Mutating a small helical binder against a histidine kinase

A phenylalanine sat on one helix of the target, with two leucines nearby and acidic side chains around them. This greasy patch with a charged rim belonged to a histidine kinase sequence from Alphaproteobacteria, possibly a single domain of the protein.

Target sequence: MNDMVLIVEDELFVVLDLEDLVAEEGLGISAHCGTVAATMRTLDRERPQLAILDVRLPDGEVFPAADRLQEMEIPIIFHSGHANESDLRSRYPDAQICAKPSSPSRLRSAMRKAMAGNS

Starting binder, 67 residues: SLSREERRITRGVAAALEDALRGDPGWKRRLAAIPIDRRIRRRLARHAANPGSPKARLLADFLESVP

Predicted structure:
């Protein structure tokens, strides 16, 4: 079974690092989206099992997509260097927050916890 | 962090890789046409050398074709 991860990030090398970690966990990539607009279009067509989100993207902050994912009950991992962690926890109480830079082991642990909640 | 030019070039590389994943047959020529500097080339090579990386073969094929 191939569980699919959505990666929302606009920096190529961050995307490549995240894809390596996703593959190491035996998970698949549903999509990679570099903008909020692309993410919203993807969510109109697909249902990922997990989403890893940067907060700041070229076309704004990721919150419309995060709200949609929360409504869909899809686990969220925020991977951001400039997010107000207290604000994120208030808005998304079930989401995990991995501040940039996060170690590979921290991100893998977050992915395992998120996937364990999906049955 | 990346310079403005580096960000522009890396966004171009990312777009070419997305085209490849969608089956666009022109992705290899698009990738080869992007002026990848030495610093960016070395970073791509690190990922191309990781056999577990989902894009490793794609990046390796590109880098091998450009001496």

All structures and binding changes described here were computed, and none was measured.

At the start, the binder's helix 1 lay against target Leu12 and reached target His32. Its helix 3 covered target Phe13, while its helix 4 and the preceding loop met target Leu16, Glu19 and Asp20. Each round mutated the running best, initially this starting binder.

Round 1. The L2Y, R43Y, H47V variant, modelled with the target, was seemingly a far weaker binder. In helix 3, binder Arg43 had rested on target Phe13, and His47 had packed on target Leu16 and Asp17 while hydrogen-bonding to Asp17 and Asp20. Binder Leu2 had only grazed target Glu11. Valine's side chain cannot hydrogen-bond, which may have mattered, but the variant had no reliable pose to inspect.

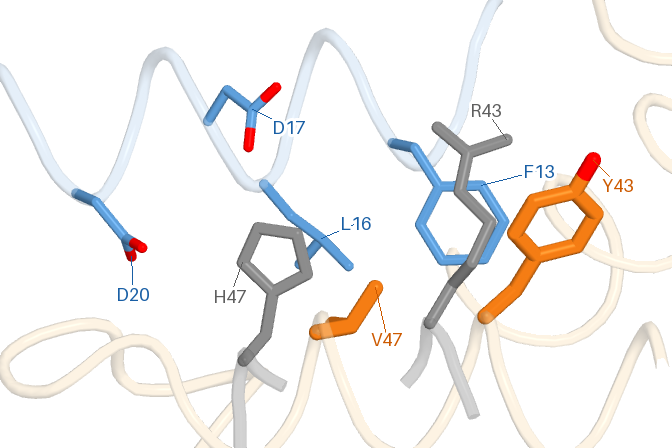
H47V and R43Y overlaid on the starting pose by target Phe13, Leu16, Asp17 and Asp20, with old side chains gray, new ones orange and target residues blue. The close-ups each come from a single predicted structure, whose polar contacts are dashed; the description keeps to bonds found in a majority of the models.

Round 2. I40V, H47M and K55N greatly weakened predicted binding. Binder Ile40 had packed on target Phe13, and Lys55, in helix 4, had lain against target Leu16 and formed a salt bridge with Glu19. The new contacts were uncertain, but valine is shorter, asparagine is uncharged and methionine lacks histidine's polar ring, so several contacts were at risk together.

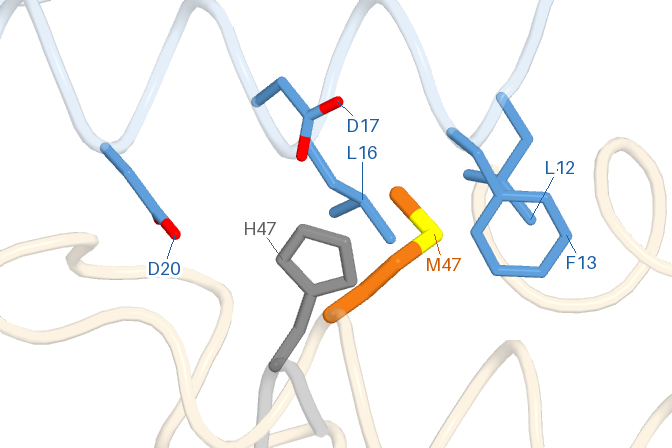
H47M overlaid on the starting pose near target Phe13, Leu16, Asp17 and Asp20.

Round 3. I40V, H47W and K55H gave a binder predicted to be much looser than the running best. No dependable placement emerged. Tryptophan retains a hydrogen-bond donor, but its bulk may have fitted poorly beside the target's aspartates. Histidine, shorter than lysine and mostly neutral, was an unlikely substitute in the salt bridge to target Glu19.

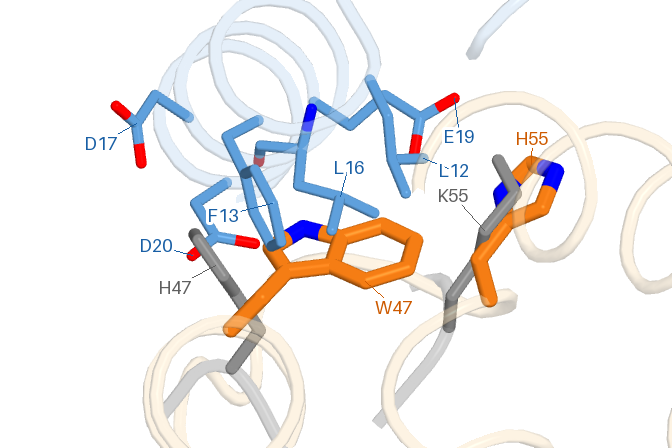
H47W and K55H overlaid on the starting pose near target Leu16, Asp17, Glu19 and Asp20.

Round 4. The R7W, K55L form was computed to grip the target far less tightly. Arg7, in the binder's helix 1, had just brushed target Glu11, and Lys55 had paired with target Glu19. The model could not place the variant with confidence. Removing two positive charges opposite an acidic surface, with no polar replacement for Glu19, was a plausible cost.

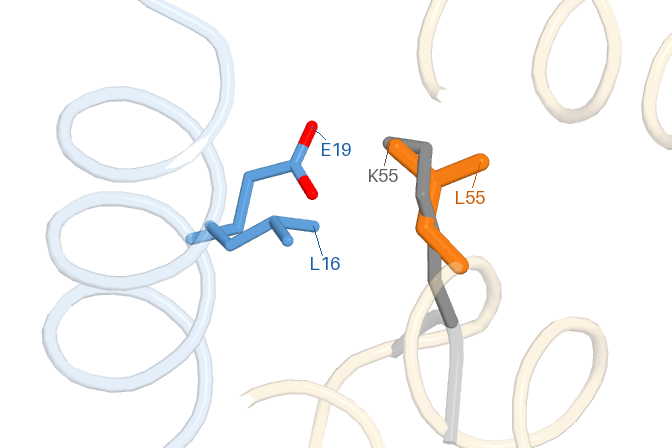
K55L overlaid on the starting pose beside target Leu16 and Glu19.

Round 5. Relative to the running best, L2I, R43Q and H47F were predicted to bind much worse, and the pose was unresolved. Glutamine offered less length than binder Arg43 for covering target Phe13. Phenylalanine kept a ring at binder position 47 but could not hydrogen-bond to the target's aspartates. Four replacements of His47 had now fared badly, though always alongside other mutations.

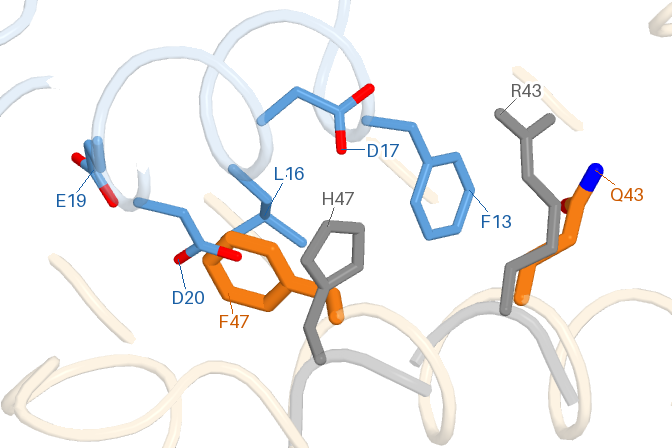
H47F and R43Q overlaid on the starting pose near target Phe13, Leu16, Asp17 and Asp20.

Round 6. The R7L, E18R, L44M variant was expected to show weaker binding than the running best, though the drop was smaller than in earlier rounds. Binder Glu18, in helix 1, had hydrogen-bonded to target His32, and Leu44, in helix 3, had packed on target Phe13. Arginine reversed the charge of the first, while methionine kept the second greasy. Without a trustworthy pose, the cause remained open.

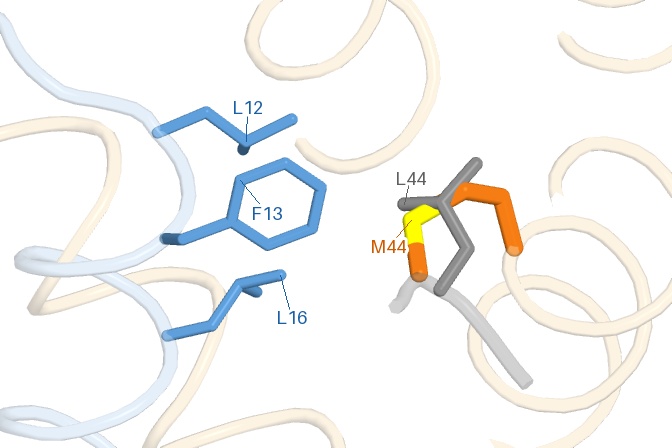
L44M overlaid on the starting pose by target Leu12, Phe13 and Leu16.

Round 7. Modelled with the target, the T10A, V13T, R43Y variant appeared a much weaker binder. In helix 1, binder Thr10 had touched target Leu12 and Phe13, and Val13 had touched Leu12. Shrinking one and making the other polar may have left the greasy patch poorly covered, as might exchanging binder Arg43 for a rigid ring. No firm pose was available to check this.

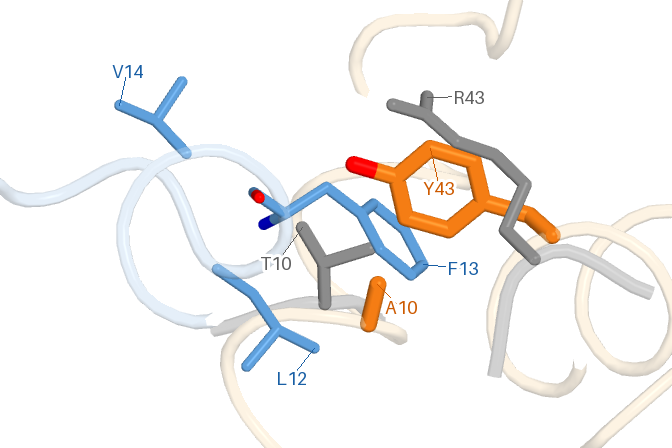
R43Y and T10A overlaid on the starting pose near target Leu12, Phe13 and Val14.

Round 8. E6L, D19E and N50D sharply reduced predicted binding and left the pose in doubt. Binder Glu6 and Asp19 had made no lasting contact, whereas Asn50, in the loop after helix 3, had hydrogen-bonded to target Asp20. Aspartate has nearly the shape of asparagine but swaps its donor group for a negative charge, which probably repelled that partner.

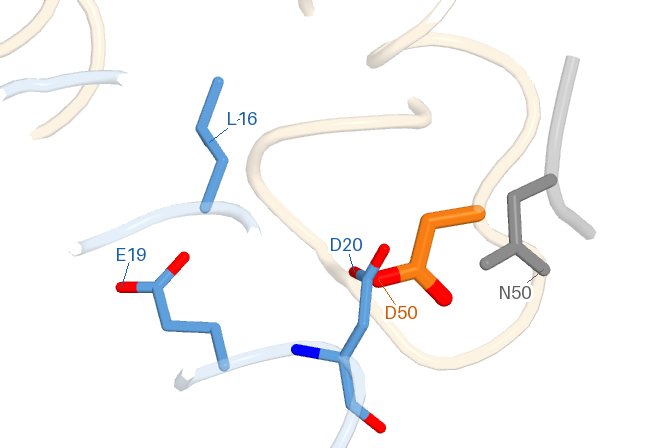
N50D overlaid on the starting pose near target Leu16, Glu19 and Asp20.

Round 9. With A14W and N50E, the binder was predicted to be far looser than the running best. Binder Ala14, in helix 1, had sat against target Leu12, where tryptophan may have lacked room. Glutamate again brought an acid toward target Asp20. Both explanations were inferences, since the variant could not be positioned reliably.

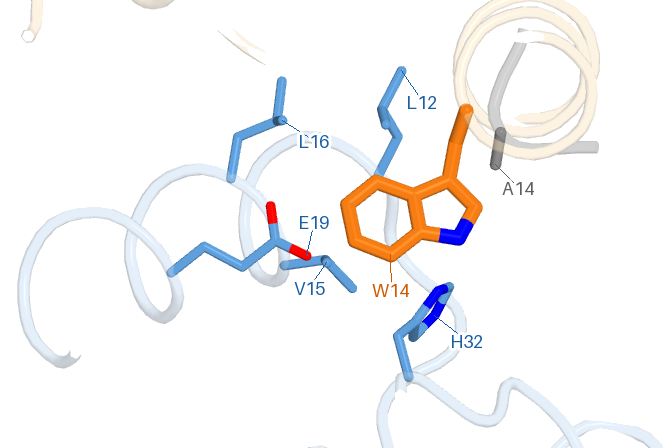
A14W overlaid on the starting pose among target Leu12, Val15, Leu16, Glu19 and His32.

Round 10. The R7L, P54F, K55E form gripped the target much less tightly in the prediction, with no convincing pose. Pro54, opening the binder's helix 4, had packed on target Glu19 and Ala23, and phenylalanine demanded more space. Glutamate at binder position 55 would have turned the attraction to target Glu19 into repulsion. The starting binder remained the running best.

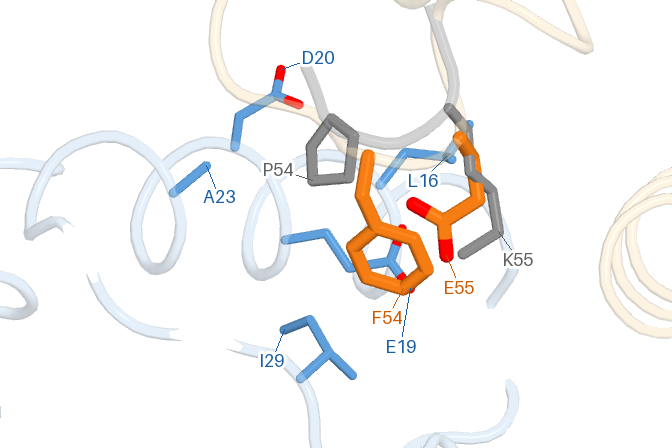
P54F and K55E overlaid on the starting pose near target Leu16, Glu19, Asp20 and Ala23.

Round 11. Relative to the running best, N50R and S53T were predicted to bind far better. Both binder loop residues had hydrogen-bonded to target Asp20. Now Arg50 formed a salt bridge with target Glu24, and Thr53 packed on target Glu19. Binder Lys55 gained a hydrogen bond to target His32, while Pro54 left target Glu19 and Ala23. A long, positive side chain plausibly suited the acidic rim, in keeping with rounds 8 and 9, although threonine's extra methyl group may have helped too. Both mutations were carried forward.

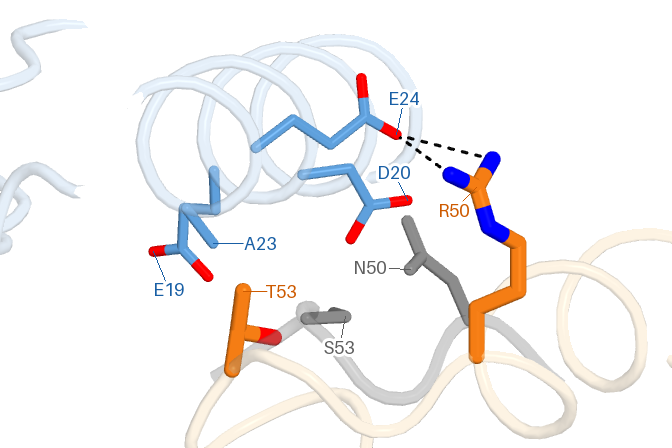
S53T and N50R, with the old binder overlaid on the new pose, near target Glu19, Asp20, Ala23 and Glu24.

Round 12. The L21K, P54E, K55S variant was expected to bind more weakly than the new running best. Binder Leu21, in helix 1, had made no stable contact, but Lys21 formed a salt bridge with target Glu19. Ser55 hydrogen-bonded to Glu19 as well, giving up the old lysine's salt bridge, packing and bond to target His32. Binder His47 lost its bond to target Asp20, and Leu59 left target Leu16. Binder Glu54 found no partner, and its charge may have been unwelcome near the acidic rim.

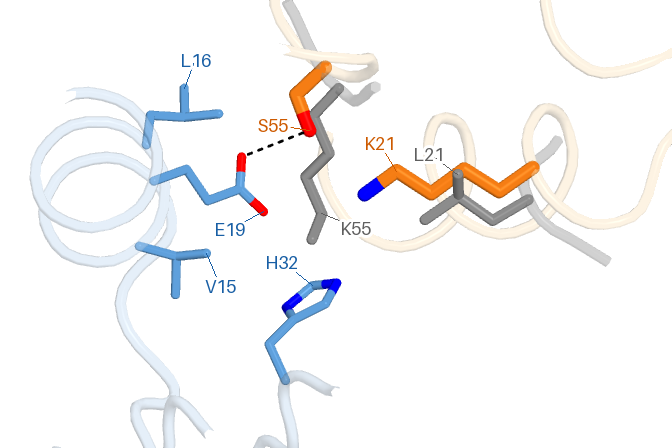
K55S and L21K beside target Val15, Leu16, Glu19 and His32.

Round 13. The A16I, L21K, K55S variant, modelled in complex, was seemingly a stronger binder. Binder Lys21 again paired with target Glu19, and this time also packed on and hydrogen-bonded to target His32. Ser55 held Glu19 through side-chain and backbone hydrogen bonds. Binder Arg11 gained a salt bridge to target Asp10, and Ala14 gained packing on target Leu12 and a backbone bond to His32. Binder His47, however, let go of both target aspartates.
Lys21 thus appeared to take over the job of Lys55 from another helix. The contrast with round 12 lay in keeping Pro54, adding Ile16, or both. Binder Ile16 had no steady contact with the target, so any benefit from it was presumably indirect. All three mutations joined the running best.

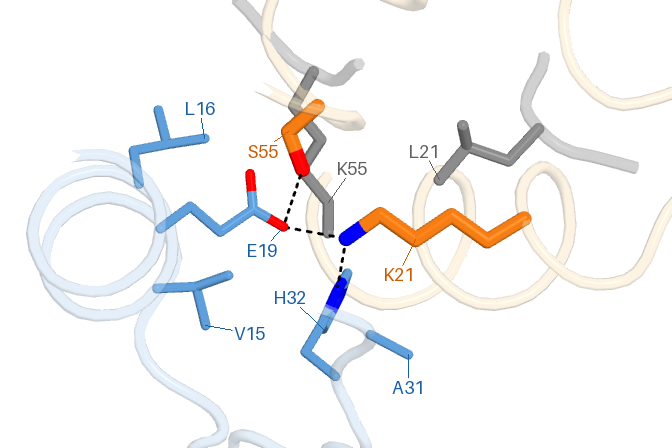
K55S and L21K among target Val15, Leu16, Glu19, Ala31 and His32.

Round 14. E18Q and A45R weakened predicted binding. In the running best, binder Glu18 packed on target His32 and Cys33 and hydrogen-bonded to the backbone of Gly34. Gln18 kept all but the Cys33 contact, and binder His47 regained its bond to target Asp17. Position 45, in the binder's helix 3, stayed clear of the target. The lost packing or glutamate's lost charge may have been responsible.

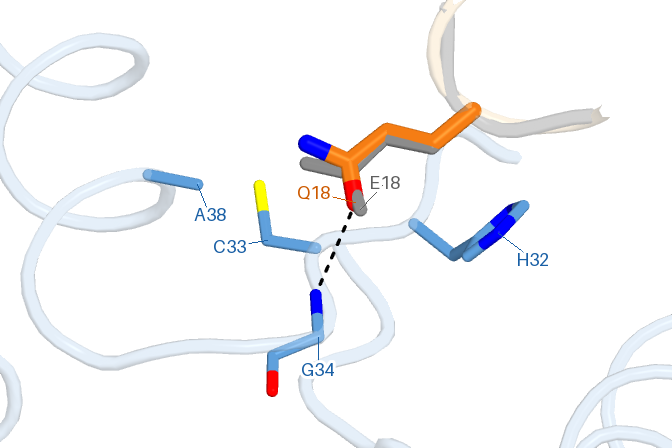
E18Q beside target His32, Cys33, Gly34 and Ala38.

Round 15. A14S, E18Y and A56R yielded a binder computed to be much looser than the running best. Ser14 still packed on target Leu12 and bonded to His32, now through its side chain. Tyr18 lay on target His32 and Cys33 but lost the bond to Gly34. In helix 4, where Ala56 had skimmed target Glu19, Arg56 made a salt bridge with target Asp20. That new ion pair apparently could not offset the changes in helix 1.

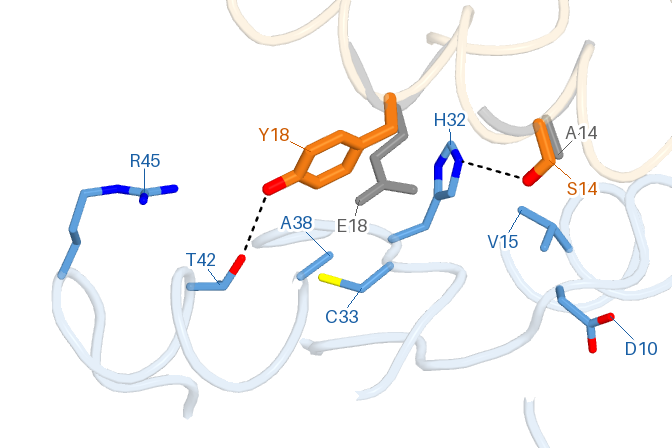
E18Y and A14S near target Asp10, His32, Cys33 and Arg45.

Round 16. The R4P, E18Q, R38A form was predicted to hold the target far less tightly. Gln18 again lost target Cys33, while binder positions 4 and 38 made no regular contact before or after. The contacts alone did not explain so large a drop. Losing two arginines may have reduced attraction to the acidic target, and proline may have disturbed the start of helix 1.

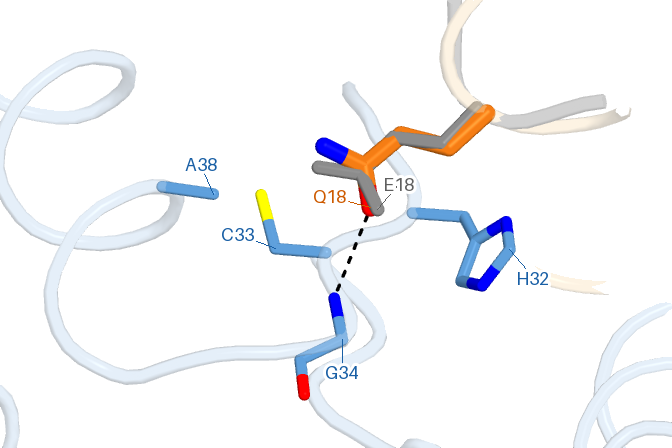
E18Q near target His32, Cys33, Gly34 and Ala38.

Round 17. Against the running best, A15E, E18Q and S65A were predicted to bind far worse. Binder positions 15 and 65 stayed off the interface, and Gln18 once more lost target Cys33. Binder His47 recovered its bond to target Asp17, but Arg22 lost one to target Thr42. Every replacement of binder Glu18 had accompanied a predicted loss, which suggested a preference for glutamate, although none was tested alone.

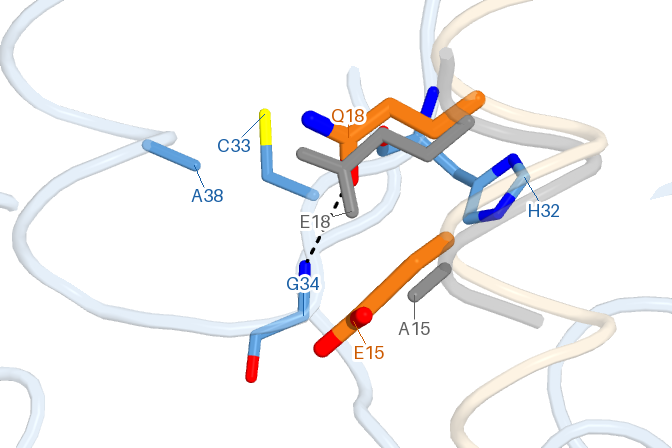
E18Q and A15E, with target His32, Cys33, Gly34 and Ala38.

The best design overall came from round 13 and carried A16I, L21K, N50R, S53T and K55S. It was predicted to bind far better than the starting binder, with a confidently modelled interface.

Final sequence: SLSREERRITRGVAAILEDAKRGDPGWKRRLAAIPIDRRIRRRLARHAARPGTPSARLLADFLESVP

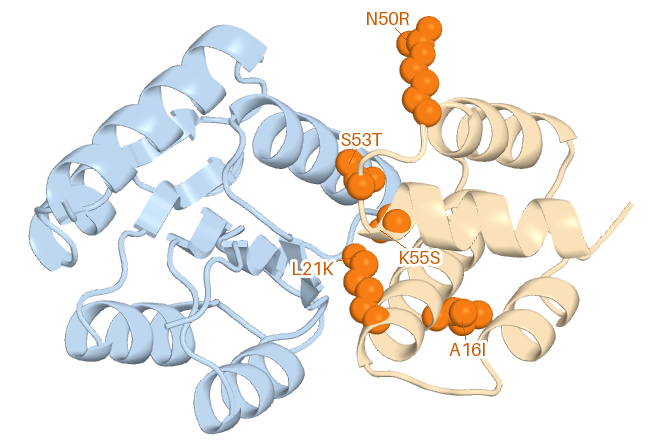
The whole final complex, with the target pale blue, the binder pale orange and the side chains that differ from the start as orange spheres.

The predictions favored keeping the target's greasy patch covered: binder Thr10, Val13 and a small Ala14 on Leu12, binder Ile40, Arg43 and Leu44 on Phe13, and binder His47 on Leu16. Beside the patch, they favored glutamate at binder position 18, lying along target His32 and Cys33 and bonding to the backbone of Gly34.

On the acidic rim, they favored positive charges and small hydrogen-bond donors. Binder Arg11 met target Asp10, Lys21 spanned target Glu19 and His32, and Thr53 and Ser55 also bonded to Glu19. Binder Arg50 arrived with the largest predicted gain, though its salt bridge was not among the final contacts.

The predictions disfavored variants with acids at binder positions 50, 54 or 55, bulk at 14, replacements of Glu18 or His47, or loss of Lys55 without another lysine for target Glu19. Since mutations always came in groups, these preferences were firmer for the combinations than for any single residue.